The target is a PRC-barrel domain-containing protein.

Target sequence: MRNHMKTTFGQEILTRKVVDAAGDLLGHLADFSVDMDTGDIVAILVVTESGLDPNELPWPTTDGLLAIPVEEVATIGSVIELSS

Starting binder: SINLRVVIIPEPPGGPITEEEYEEGERLAEEAENMSPEEQAAQFRKTRREAVEAYAKANGISVEEVERLIKEKGHRLFKVFLVWED

This is the structural model for those sequences.
């Protein structure tokens, strides 16, 4: 089965806006959590938008960054959209 | 949800991404297009090993030391190419 793959260089996607399913801004992409044995990205790491309380969001923080499981990501484009 | 993975380019971190690096990343992604998850993990391990060896040689350090740096820095030790399917 032919897959429609998309690619980008890692440093070029950093700082993109991350929005929830309603289109509301959650923050900006700061990094990824990568399984270095498989190459899978496990989570995206997000600097939360000023004025949002990370404790009111359903995802934990890691080193001060919001750690959103990769399963929550719906699309990657000029903006990163979550499915929830 | 999406299947989001990285491909490692065995080049020093920083600096502009070269055309050769883009082409290598795209080649590896195309190669992986028809692979099972197990085969993709094997491709990643092979390219990771190549990148580790290249890094060790370029920096005059042992592979063991590079592996220790990977535990500290993760993917940031390398240039990575993100690959996904919408």

All the structures and binding outcomes here come from computation, and none was measured.

The first step paired F78L with L82Q. The binder's Phe78 rested on the target's Met36, while strand residue Leu82 lay against the target's Ile13, Phe32 and Ile41. The variant kept its predicted affinity, and the start remained the running best. Leu78 only grazed Met36. Gln82 gave up both isoleucines but hydrogen-bonded to the target's Gly10 backbone, perhaps in compensation.

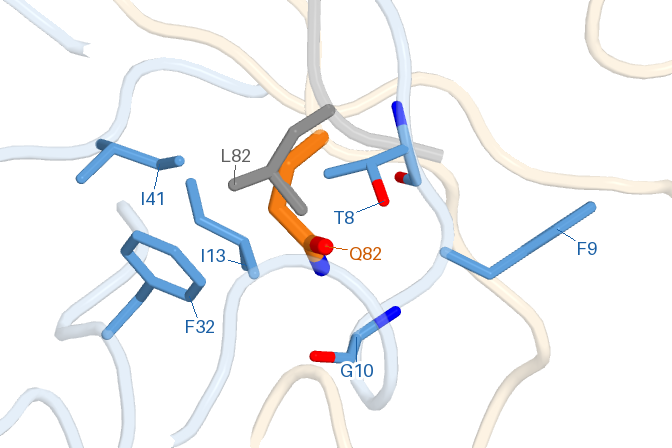
L82Q near the target's Gly10, Ile13, Phe32 and Ile41, with the old side chain gray, the new one orange and target residues blue. Here and below, any dashes link polar atoms that lie close in one sampled model; only those that persist from model to model count as bonds in the text.

Next came L82K, at the same hydrophobic patch, with I9E, at a strand residue that brushed the target's Phe9. Predicted affinity decreased. Glu9 found no steady partner, and Lys82 lost the target's Ile13. Either new charge may have sat poorly among nonpolar neighbors.

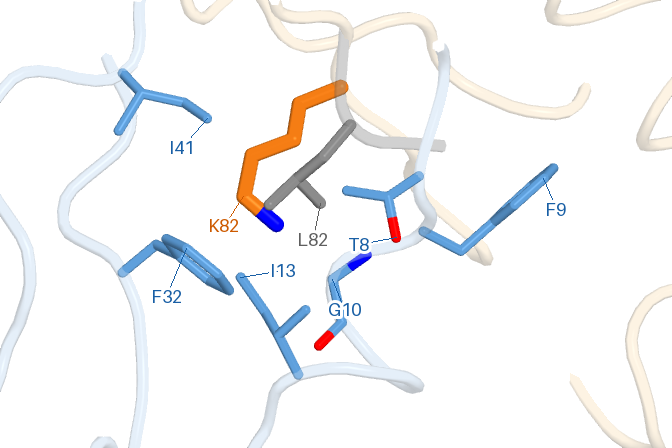
L82K with the target's Ile13, Phe32 and Ile41.

S1M and W84Y changed the binder's Ser1, which touched the target's Glu71, and strand residue Trp84, which covered the target's Lys6, Thr7, Thr8 and Ile76. This variant was predicted to be the weaker binder. Met1 made no lasting contact, and the smaller Tyr84 ring missed both threonines; either loss could have contributed.

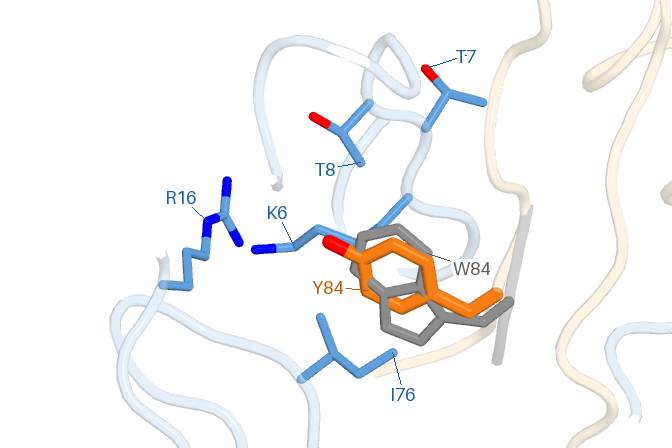
W84Y with the target's Lys6, Thr7, Thr8 and Ile76.

L4H and R76F altered two binder loops. Leu4 nestled against the target's Ile41, Val70 and Ile76, and Arg76 formed a salt bridge with the target's Asp31. Modelled binding suffered badly. Phe76 traded that bridge for nonpolar contacts, His4 lost the target's Ile76, and the binder's Ile2 let go of the target's Val73. A polar ring may have been a poor fit among those greasy side chains.

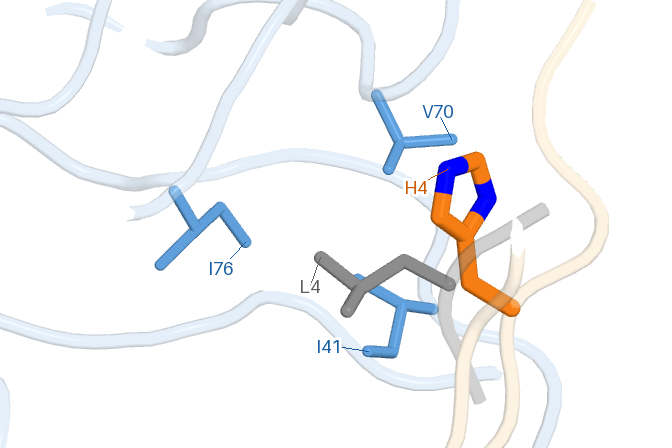
L4H with the target's Ile41, Val70 and Ile76.

W84Y returned alongside V6I, where the binder's strand residue Val6 met the target's Val34, Gly39 and Ile41. Predicted affinity held steady. Ile6 kept the same partners, and Tyr84 again missed the threonines. Tyrosine therefore looked tolerable, casting suspicion on S1M in the earlier pair.

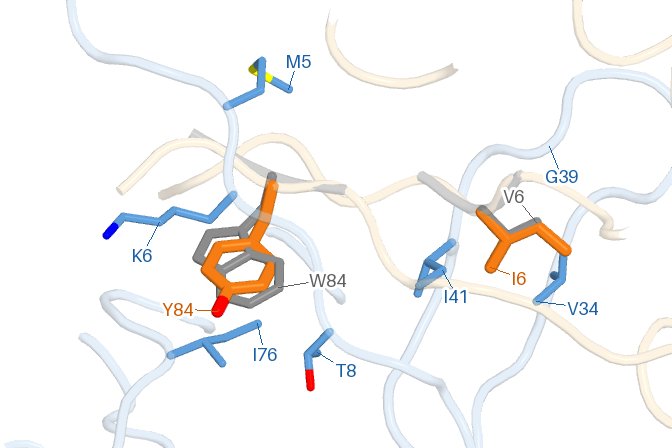
V6I and W84Y with the target's Lys6, Thr8, Val34, Ile41 and Ile76.

I70V shortened a residue in the binder's third helix that leaned on the target's Met36. Introducing it increased predicted affinity, and the variant became the running best. Val70 hardly reached Met36, so the contacts offered no clear explanation for the gain.

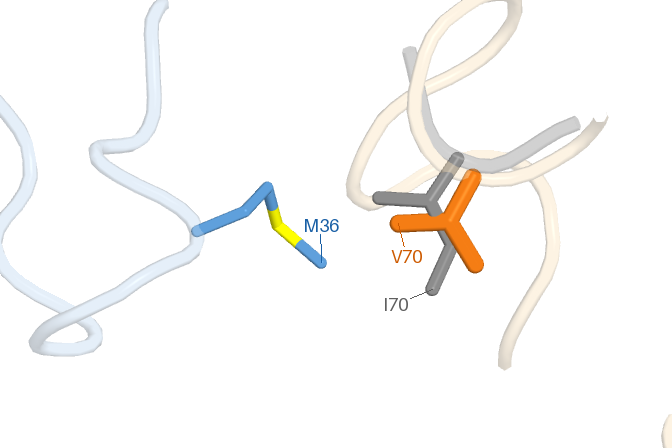
I70V beside the target's Met36.

A29L and F44M were built on this new design. The binder's helical Ala29 skimmed the target's Thr7, and Phe44, in the second helix, spanned the target's loop from Met36 to Gly39. The variant was predicted to bind far more weakly. Leu29 gained a hold on Thr7, but Met44 reached only Thr38 and Gly39, and the binder's Arg45 lost its hydrogen bond to the loop. The flat ring may have supported that loop, though crowding at position 29 was also possible.

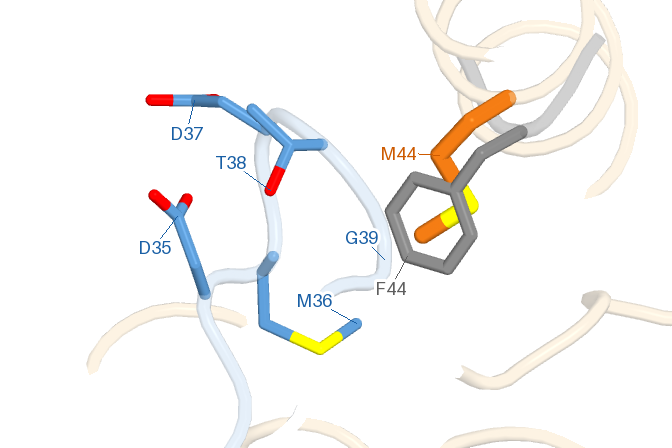
F44M with the target's loop from Asp35 to Gly39.

I8L swapped a binder strand residue that scarcely met the target's Met36. Modelled binding was essentially unaffected. Leu8 stayed just as marginal, as might be expected of a similar side chain at the interface's edge.

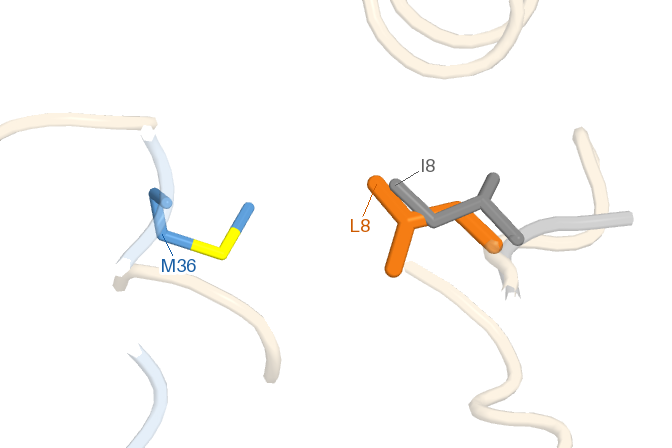
I8L beside the target's Met36.

A29Y and E30G changed neighbors in the binder's first helix, where Ala29 lay close to the target's Thr7 and Glu30 had no regular partner. The variant lost much of its predicted affinity. Tyr29 reached the target's Met5, while the binder's Glu33 lost contact with it. Bulk at position 29 was again a suspect, but glycine could also have loosened the helix.

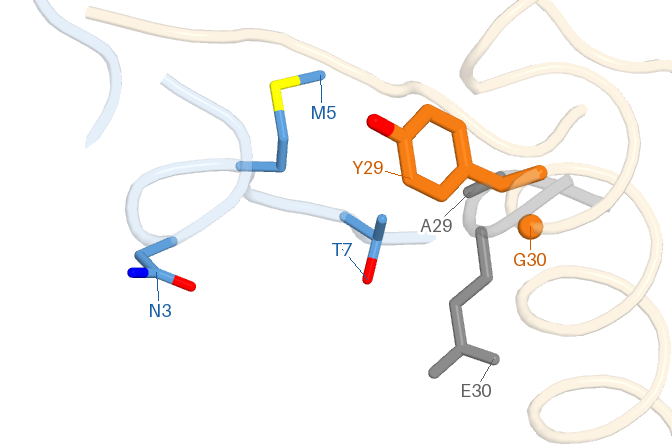
A29Y and E30G with the target's Asn3, Met5 and Thr7.

L4Y and R76I revisited the binder's Leu4, in its hydrophobic cluster, and Arg76, which held the target's Asp31 and Ala30 backbone. Predicted affinity fell sharply. Tyr4 kept leucine's partners and added the target's Val73, while Ile76 had no stable contact. The ring may have fitted awkwardly despite its reach, or the lost polar bonds may have mattered.

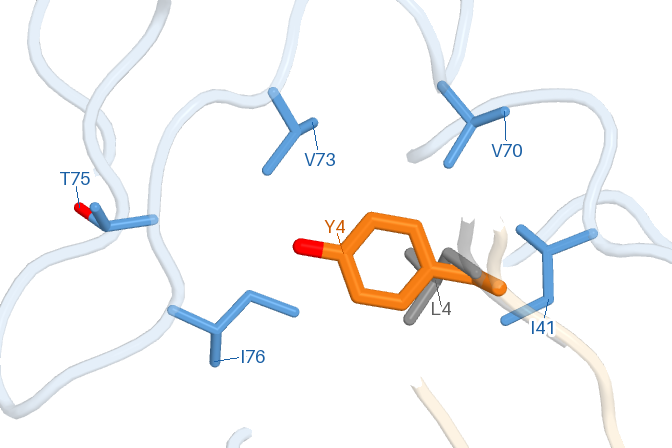
L4Y with the target's Ile41, Val70, Val73 and Ile76.

R76Q changed the same arginine, together with V83S, at a binder strand residue touching the target's Thr7. The computed result was a weaker binder. Gln76 reduced the salt bridge to a hydrogen bond, and Ser83 contacted the target's Met5 instead. Serine favors strands less than valine does, which may have contributed.

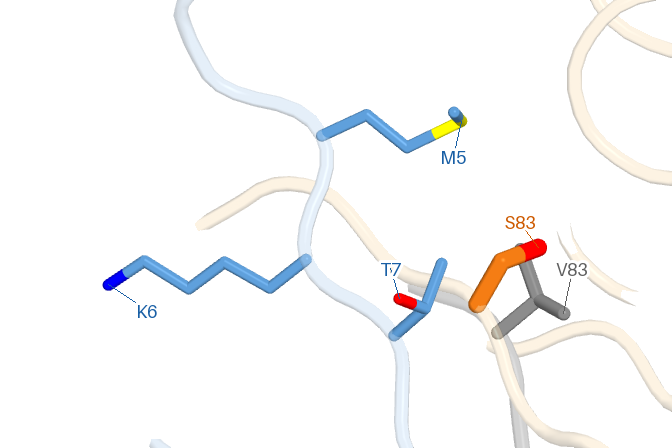
V83S with the target's Met5, Lys6 and Thr7.

E33L and R76L replaced the binder's helical Glu33, which lay on the target's Met5, and the arginine paired with the target's Asp31. Modelled binding hardly changed. Leu33 kept Met5, while Leu76 only grazed Asp31. Unless Leu33 masked a cost, the salt bridge was dispensable, pointing toward positions 4 and 83 in the earlier losses.

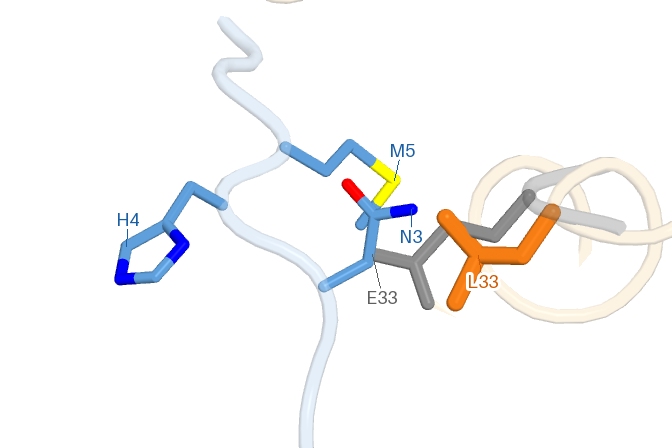
E33L with the target's Asn3, His4 and Met5.

H75P came with V83K. The binder's loop residue His75 hydrogen-bonded to the target's Asp31 and Phe32 backbone and touched Val34, while Val83 rested on the target's Thr7. Predicted affinity dropped steeply. Pro75 lost both hydrogen bonds, and Lys83 lay across the target's Met5 and Thr7. Proline may have distorted the loop, or the strand may have missed its valine.

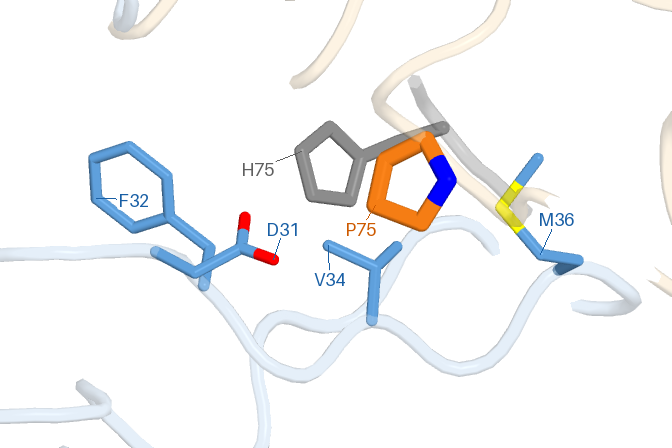
H75P with the target's Asp31, Phe32, Val34 and Met36.

R45N changed a residue in the binder's second helix that hydrogen-bonded to the target's Asp37 backbone. Introducing it left predicted affinity about the same. Asn45 made the same bond, suggesting that a donor sufficed without a charge.

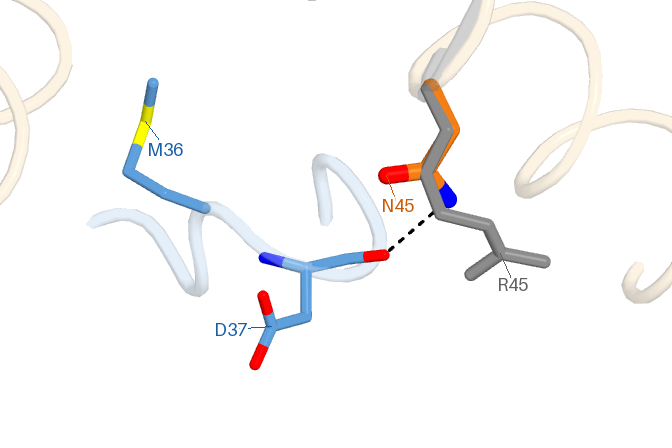
R45N with the target's Met36 and Asp37.

V6A and E33M changed the binder's Val6, beside the target's Val34, Gly39 and Ile41, and Glu33, on the target's Met5. The variant was predicted to bind more strongly and became the running best. Ala6 retained Val34, Ile41 and the backbone bond to Gly39, and Met33 stayed on Met5. A closer approach by the strand or a better nonpolar match for Met5 might have helped, but neither mutation was tried alone.

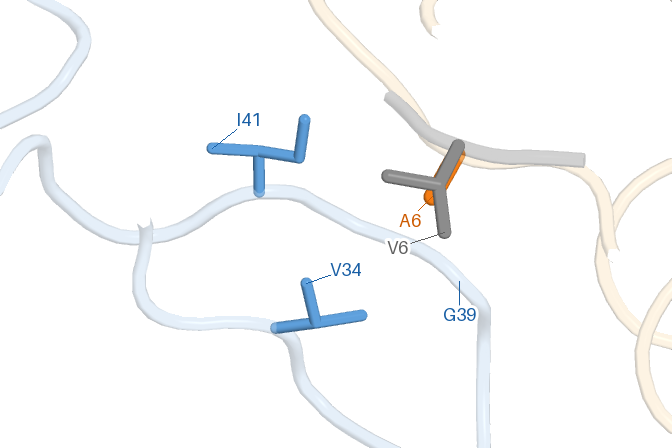
V6A with the target's Val34, Gly39 and Ile41.

Q40E and H75L followed. The binder's helical Gln40 brushed the target's Thr38, and His75 still held the target's Asp31, Phe32 and Val34. Predicted binding improved, making this the running best. Neither new residue touched the target steadily, so histidine's bonds appeared inessential. The binder's Ile9 gained contact with the target's Phe9, and its Gly14 bonded to the target's Gln11, hinting at a shifted pose.

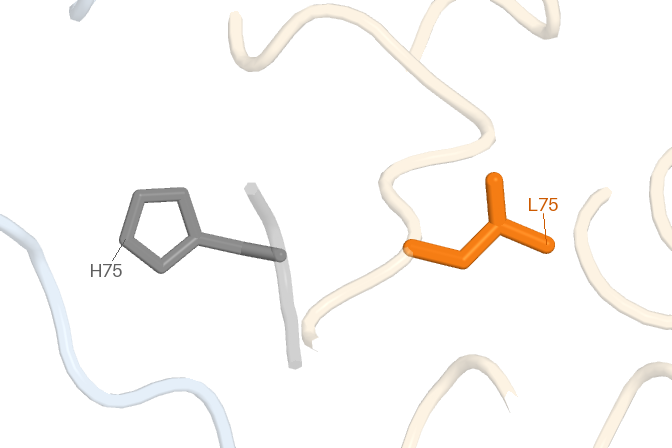
H75L, with the old binder laid onto the new pose and no target residue close enough to draw.

E21R and E85I replaced the binder's helical Glu21, against the target's Phe9, and strand residue Glu85, against the target's Met5. The variant kept its predicted affinity and was not adopted. Arg21 still lay on Phe9, and Ile85 just reached the target's His4, suggesting that neither negative charge was essential.

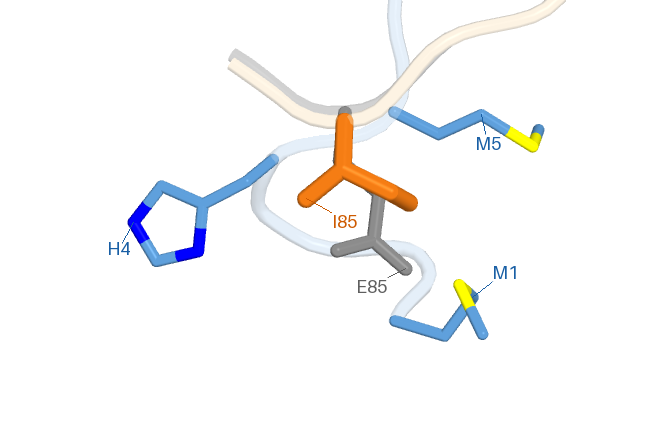
E85I with the target's Met1, His4 and Met5.

The best design overall carried V6A, E33M, Q40E, I70V and H75L. It was predicted to bind far better than the start, with a confidently modelled interface.

Final binder: SINLRAVIIPEPPGGPITEEEYEEGERLAEEAMNMSPEEEAAQFRKTRREAVEAYAKANGISVEEVERLVKEKGLRLFKVFLVWED

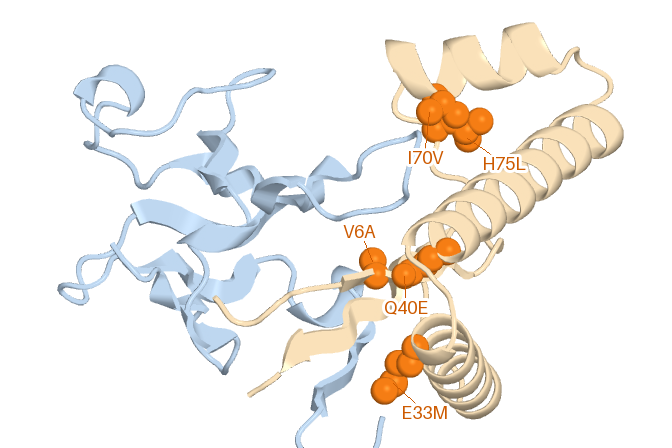
The final complex, with the target pale blue, the binder pale orange and side chains that differ from the start as orange spheres.

The predictions favored a binder whose residues 80, 82 and 84 paired backbones with the target's Gly10, Thr8 and Lys6. Along that strand, the best design kept hydrophobic Leu82 and Val83 and aromatic Phe81 and Trp84, though Gln82 and Tyr84 were each tolerated in one pairing. The binder's Ile2 and Leu4 covered the hydrophobic patch around the target's Ile76, and its Phe44 spanned the target's Met36 to Gly39 loop, beside a hydrogen-bond donor at position 45. The binder's Ile9, Ile17 and Tyr22 gathered around the target's Phe9.

Elsewhere on the binder, the predictions favored valine at 70, alanine at 6 together with methionine at 33, and glutamate at 40 together with leucine at 75. They leaned against rings at 4, bulk at 29, polar residues at 83, methionine at 1 or 44, glycine at 30, proline at 75 and new charges at 9 or 82. All of those warnings came from paired mutations, so the blame for any single one remained uncertain.